Q: What is the target, and where is the site?

A: It is a DUF5615 domain-containing protein from Geodermatophilaceae, possibly just one domain of it. The site is a stretch of helices, loops and strand where acidic side chains and arginines mix with hydrophobic ones. Every structure and binding effect here is a computed prediction, not a measurement.

Q: The binder is a nanobody, and both chains are numbered sequentially.

Target: MKLLLDEMIGPRVAQELRSRGFDAIAVAERADFRAVPDDAVLDLARVDGRVVVTVNVGDFVRLHQRSLTEGRQHSGIVMVTGQAFPQNRGFIGALVTALTAAAETSSLPGPGEIVYLRSASD

Starting binder: QVKLQESGGGLVQPGESLTLSCAVSVRGLTILAMGWYRQAPGKQREMVASIYGDSYTVYLDSVKGRFTVSRDNTKNTVKLQMNSLKPEDTAIYYCNAIIREPDGIYEYWGQGTQVTVSS

Predicted starting complex, target first:
Amino acid sequence: MKLLLDEMIGPRVAQELRSRGFDAIAVAERADFRAVPDDAVLDLARVDGRVVVTVNVGDFVRLHQRSLTEGRQHSGIVMVTGQAFPQNRGFIGALVTALTAAAETSSLPGPGEIVYLRSASD
Amino acid sequence: QVKLQESGGGLVQPGESLTLSCAVSVRGLTILAMGWYRQAPGKQREMVASIYGDSYTVYLDSVKGRFTVSRDNTKNTVKLQMNSLKPEDTAIYYCNAIIREPDGIYEYWGQGTQVTVSS
Repeated sequence: MKLLLDEMIGPRVAQELRSRGFDAIAVAERADFRAVPDDAVLDLARVDGRVVVTVNVGDFVRLHQRSLTEGRQHSGIVMVTGQAFPQNRGFIGALVTALTAAAETSSLPGPGEIVYLRSASD
Repeated sequence: QVKLQESGGGLVQPGESLTLSCAVSVRGLTILAMGWYRQAPGKQREMVASIYGDSYTVYLDSVKGRFTVSRDNTKNTVKLQMNSLKPEDTAIYYCNAIIREPDGIYEYWGQGTQVTVSS
């Protein structure tokens, strides 16, 4: 499992995932990566076979649709909605727990697929 | 060990072309970004052209339309095609790579290659 977290997800989520033995990096870990547009984030992920994790659902849905029409397949996208993961004090913990569970249950998307991440509660 | 090897620098007249090449020696590591920086005497190093991922390119404004950066992922090579060279392009050109390693993301530099455009 290889993940790339978009700029809206802080580097602490990636650090916590790595401490749990998962292969994760965040765009936010470097200032120059944070300047790249969302379609370039997909390019960064594809070169290393990484699933993108994003809170910017609208833009990445549009990019997914474009990839279907242009035949340029991405390596998978995980959508993190504010309804399922409100950005409160528990956001980092909830997101790390849910991504860990999805990886352990093989629920992460494959190439060209999108998945809406479910909260691990219940 | 990561190693960057530049080639292709030299002395040319205004209006001529050069191609710079840089091979990045990595084993089992992924190169997230590759590019070229330059430094003229008495000036700060500046980004000339970079590729993020496999297709997102960024250029210094003064070289847009004249320079083209390209990446060959099968050989881990970045090239800079420099057309319509001008005296102000005279500088040491450095290859740059941003590489994902098990414990983080690291930036590596070549030793530089001199490009001189005679006035």

Would you expect L29F in CDR1, with P102S and G104D in CDR3, to loosen its hold on the target?

A: Yes, the predicted hold loosens. Neither design settles into a reliable pose, so contacts cannot explain why. The start remains the running best.

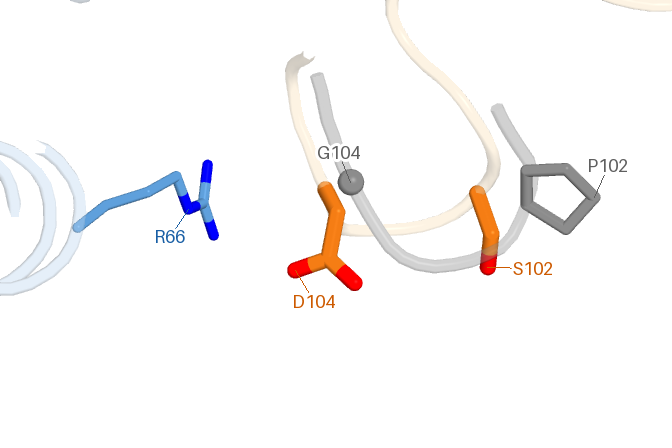
G104D and P102S near target Arg66, with old side chains gray, new ones orange and target residues blue. Throughout, dashed lines are the polar contacts of just the one model drawn; the text counts only contacts that most of the models share.

Q: Assuming a variant with A33S in CDR1, S55T in CDR2 and R100A in CDR3 were built, would it beat the running best?

A: Most likely, by a wide margin, and all three carry forward. A credible pose appears: binder Thr55 packs against target Asp43 and hydrogen-bonds to it through side chain and backbone. Binder Ala100 rests on target Ile25, and binder Ser33 grazes target Phe33. No single mutation can take the credit.

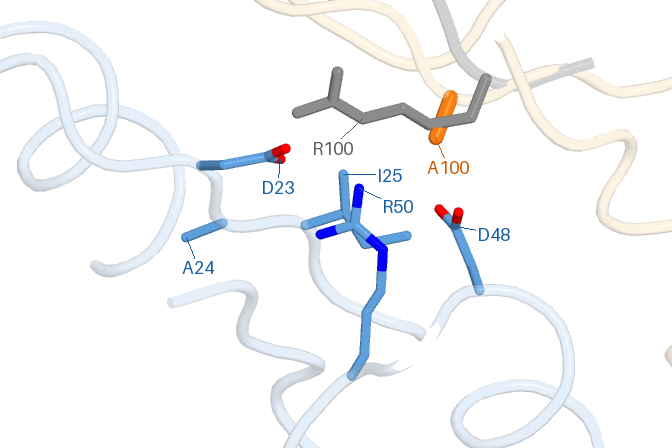
R100A with target Asp23, Ile25, Asp48 and Arg50.

Q: Suppose G53A were present in CDR2. Would this become a poorer binder?

A: No, it is predicted to be better, and Ala53 stays. Glycine only brushes target Asp43, Leu44 and Val47, whereas the added methyl packs against them, plausibly filling a small gap. Binder Asp54 loses a backbone hydrogen bond to target Asp43 but also escapes its like charge, and binder Leu32 leaves target Asp48.

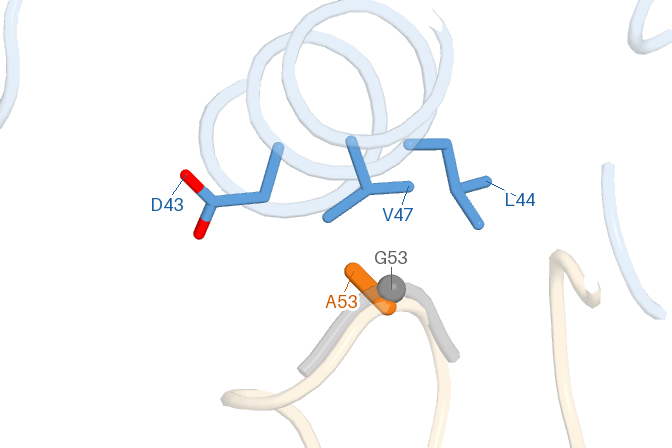
G53A with target Asp43, Leu44 and Val47.

Q: What happens to binding with A100D and E101N in CDR3?

A: It probably deteriorates sharply, and no reliable pose remains. Binder Ala100 lies close to target Ile25, Asp48 and Arg50, and binder Glu101 skims target Asp23. A carboxylate may sit badly beside target Asp48, though the mutations are not separated here.

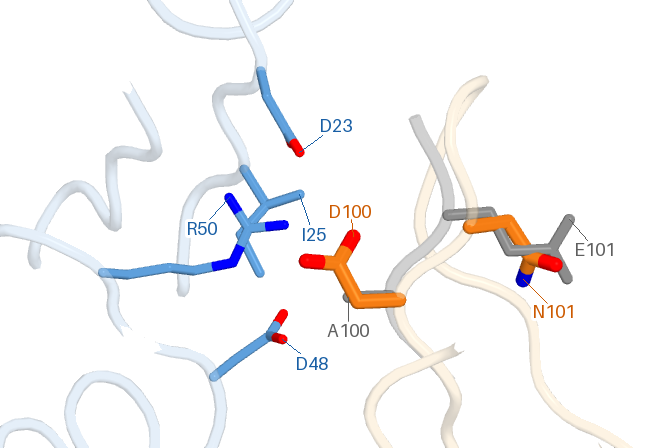
A100D and E101N on the earlier pose, with target Asp23, Ile25, Asp48 and Arg50.

Q: Would you expect T30S in CDR1, with G104S, to loosen the hold?

A: No, the modelled hold is about the same, and neither is adopted. Like threonine, binder Ser30 packs on and hydrogen-bonds to target Asp48, while trading packing on target Val47 for a hydrogen bond to its backbone. The shared hydroxyl may be what matters. Binder position 104 loses only faint contacts.

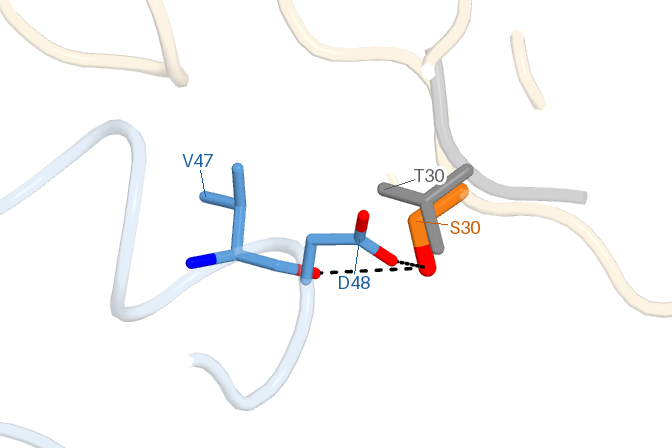
T30S with target Val47 and Asp48.

Q: If T55G were built, would it beat the running best?

A: Probably not; it would fall far short. Glycine lacks the hydroxyl and methyl with which binder Thr55 hydrogen-bonds to and packs against target Asp43. The binder adopts a different pose, suggesting that this contact anchors it.

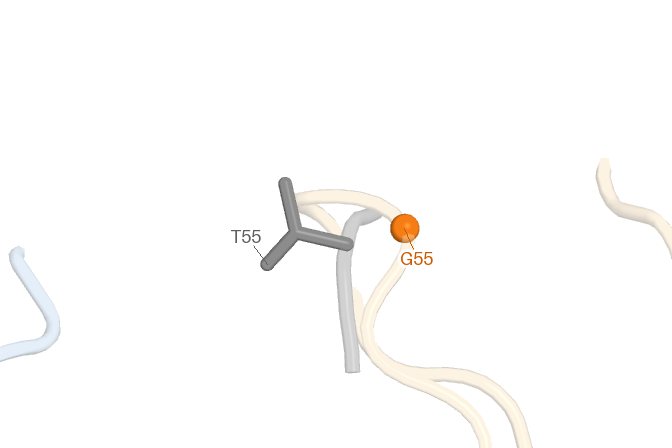
T55G, with the old binder laid onto the new pose.

Q: Suppose S33Y, Y56N in CDR2 and A100L were present. Would the binder be poorer?

A: Yes, far poorer in the prediction, with no dependable pose. Binder Tyr56 loses the ring that covers target Val36, Pro37 and Ala40, while two small side chains become bulky. Lost packing or crowding could be responsible.

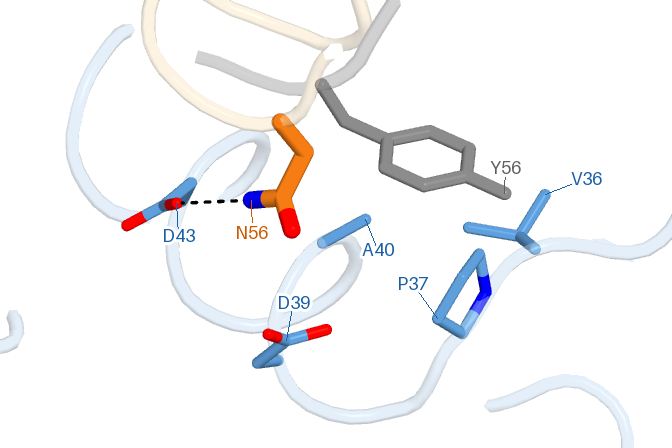
Y56N with target Val36, Pro37 and Ala40.

Q: What happens to binding with S33M alone?

A: It probably stays level, so Ser33 remains. Serine and methionine both just graze target Phe33, suggesting that this binder position contributes little.

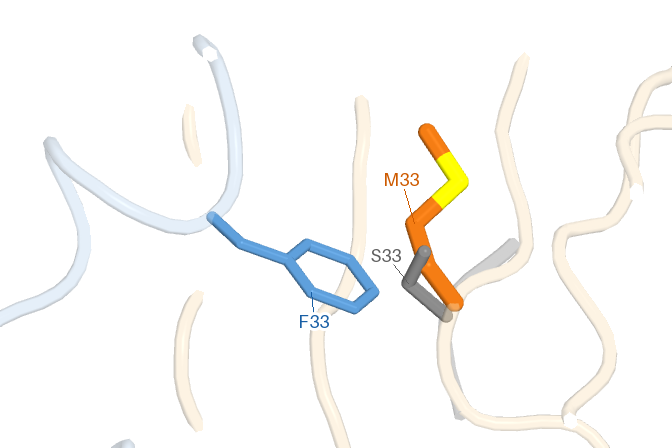
S33M with target Phe33.

Q: Would you expect Y52D in CDR2 to loosen the hold?

A: Yes, the predicted hold loosens greatly, leaving no convincing pose. Binder Tyr52 hydrogen-bonds to target Asp32 and packs against it, Phe33 and Val36. Aspartate removes the ring and probably brings like charges together.

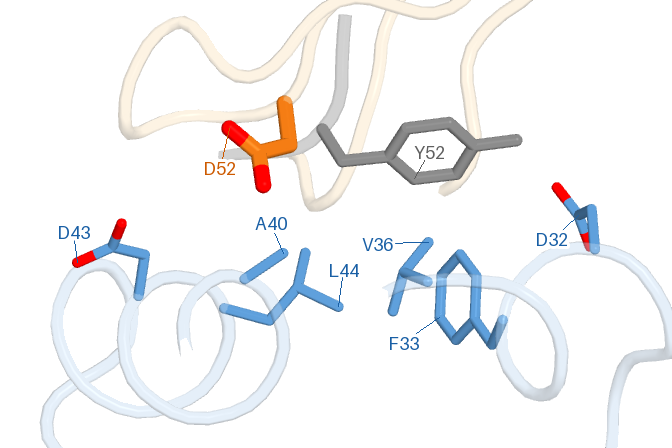
Y52D on the earlier pose, with target Asp32, Phe33 and Val36.

Q: Assuming A100E were built, would it beat the running best?

A: Probably not; it would trail badly, with no settled pose. Alanine fits lightly beside target Ile25, Asp48 and Arg50. Every design with arginine, aspartate, leucine or glutamate here lacks a reliable pose, which suggests limited room, although only glutamate is tested alone.

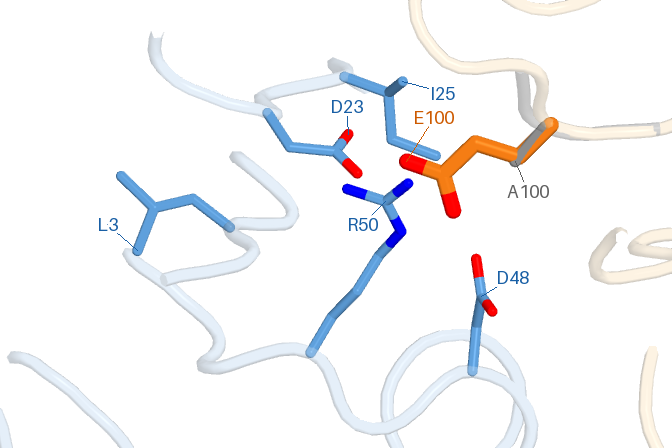
A100E on the earlier pose, with target Asp23, Ile25, Asp48 and Arg50.

Q: Suppose Y52R were present. Would the binder be poorer?

A: Yes, it is predicted to be much poorer, without a trustworthy pose. Arginine could in principle pair with target Asp32, yet neither charge replaces tyrosine. The ring's fit against target Phe33 and Val36 seems to matter more.

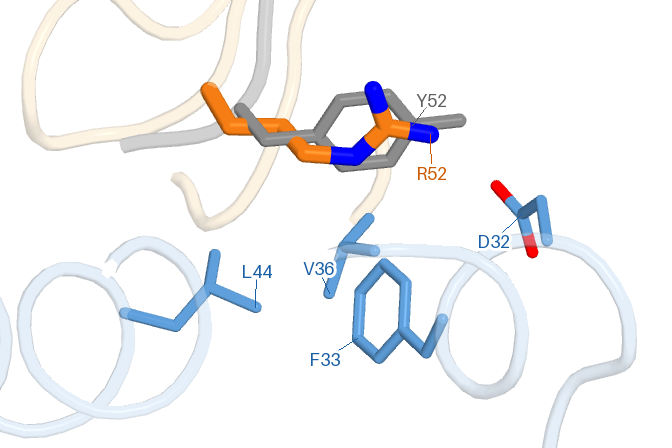
Y52R on the earlier pose, with target Asp32, Phe33 and Val36.

Q: What happens to binding with E101A and I105L in CDR3?

A: It probably improves, and both join the running best. Binder Ala101 brushes target Asp23 and now Ile25, and dropping the glutamate may ease repulsion from that aspartate. Binder Leu105 keeps isoleucine's packing on target Ile25, Arg30 and Phe33 but leaves Glu29. Either mutation could supply the gain.

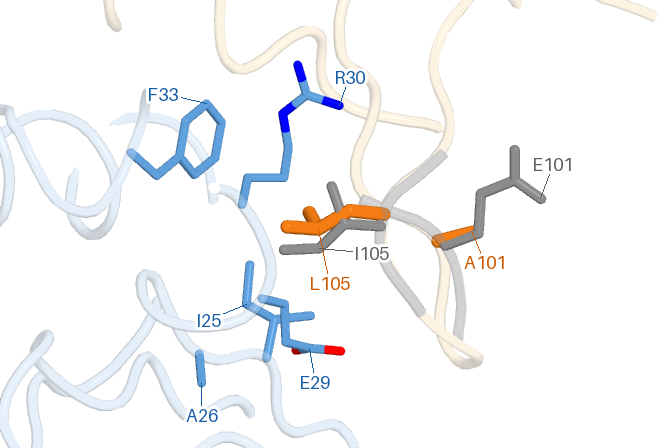
I105L and E101A with target Ile25, Glu29, Arg30 and Phe33.

Q: Would you expect T30Y, with D54E in CDR2, to loosen the hold?

A: Yes, the computed hold is far looser, and the pose changes. Binder Thr30's contacts with target Val47 and Asp48 vanish, as does binder Asp54's salt bridge to target Arg46. Both replacements are longer and may not fit; neither makes a lasting contact.

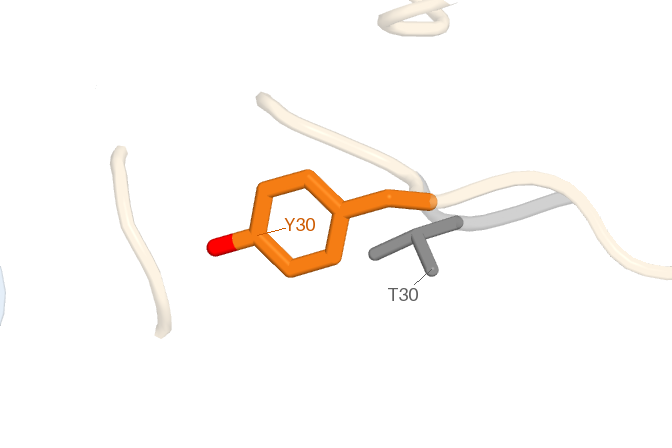
T30Y, with the old binder laid onto the new pose.

Q: If a variant combined T55S, A101E and P102R, would it beat the running best?

A: Probably not; it would fall short. Binder Ser55 keeps a hydroxyl but loses target Asp43, while binder Glu101 and Arg102 make only glancing contacts. The pose shifts, with binder Leu32 taking over target Val47 and Asp48 from binder Thr30. Threonine's methyl may help position its hydroxyl, but the mutations cannot be disentangled.

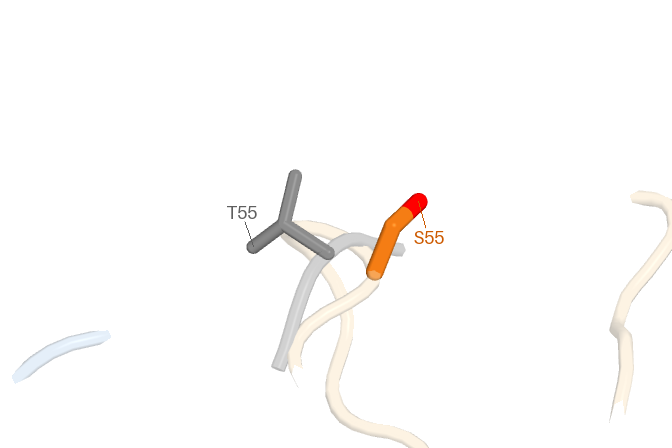
T55S, with the old binder laid onto the new pose.

Q: Suppose T30R were present, with I98Q in CDR3. Would the binder be poorer?

A: Yes, far poorer by prediction. Binder Arg30 still packs on target Asp48 but loses threonine's hydrogen bond and its contact with target Val47. Binder Gln98 retains contact with target Phe33, trading isoleucine's packing on target Arg30 for hydrogen bonds to it and Asp32. These bonds, and a new salt bridge from binder Asp54 to target Arg72, apparently do not repay the losses.

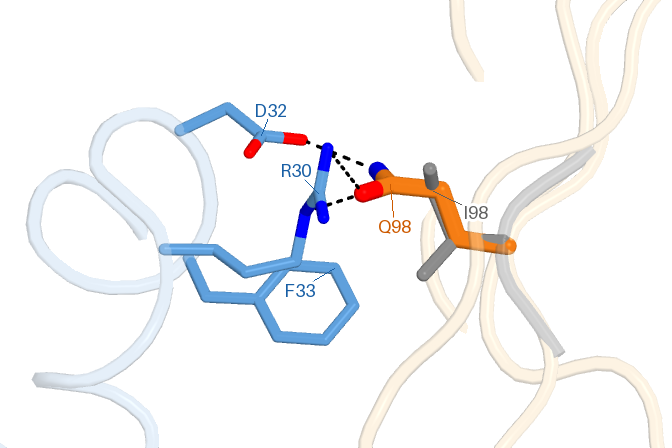
I98Q with target Arg30, Asp32 and Phe33.

Q: What happens to binding with D54G, I98G and, in CDR3, E107D?

A: It probably deteriorates. The glycines give up the salt bridge to target Arg46 and the packing on target Arg30 and Phe33. Binder Asp107 preserves glutamate's salt bridge to target Arg30 but approaches the like charge of target Asp32. Binder Thr55 also loses target Asp43, and new contacts elsewhere seem not to compensate.

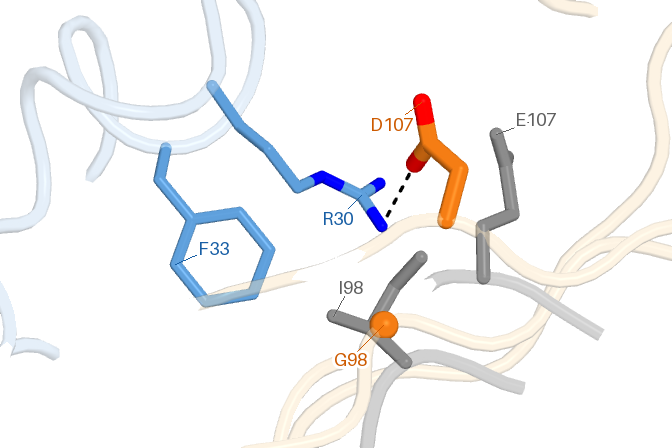
E107D and I98G with target Arg30 and Phe33.

Q: Would you expect Y56V to loosen the hold?

A: Yes, the predicted hold loosens greatly. Binder Tyr56 spans target Val36, Pro37 and Ala40, whereas valine reaches only Ala40. Hydrophobic character without the ring's reach seems insufficient.

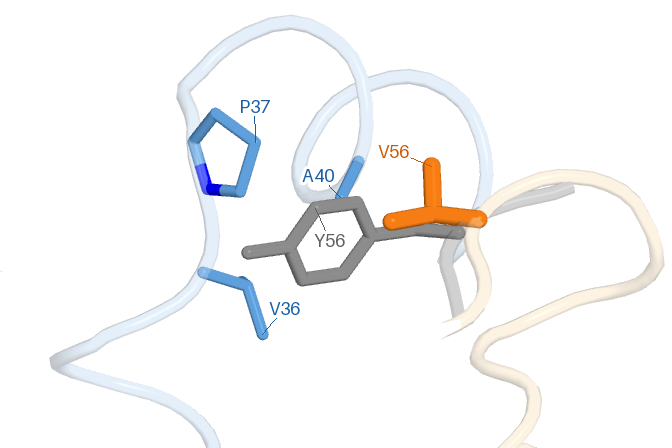
Y56V with target Val36, Pro37 and Ala40.

Q: Which design is best overall?

A: The one carrying A33S, G53A, S55T, R100A, E101A and I105L. It is predicted to bind far better than the start, with a confidently modelled interface.

Final binder: QVKLQESGGGLVQPGESLTLSCAVSVRGLTILSMGWYRQAPGKQREMVASIYADTYTVYLDSVKGRFTVSRDNTKNTVKLQMNSLKPEDTAIYYCNAIIAAPDGLYEYWGQGTQVTVSS

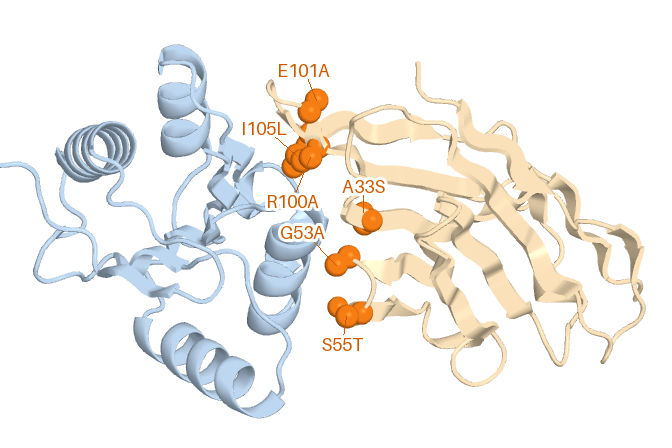
The final complex, with the target pale blue, the binder pale orange and side chains that differ from the start as orange spheres.

Q: What does this target want from a binder?

A: The predictions favor a closely fitted CDR2: binder Tyr52 against target Asp32, Phe33 and Val36; Ala53 against target Leu44 and Val47; Thr55 hydrogen-bonded to target Asp43; and Tyr56 across target Val36, Pro37 and Ala40. They also favor a small side chain at binder position 100.

With less certainty, since these change only in combination, they favor a small hydroxyl at binder position 30 for target Asp48, aliphatic side chains at binder 98 and 105 over target Arg30 and Phe33, and alanine at binder 101. Binder Asp54 and Glu107 supply salt bridges to target Arg46 and Arg30 respectively.

The changes to avoid in the binder are charge at 52, glycine at 55, a shorter side chain at 56, and bulk or charge at 100 and probably at 30.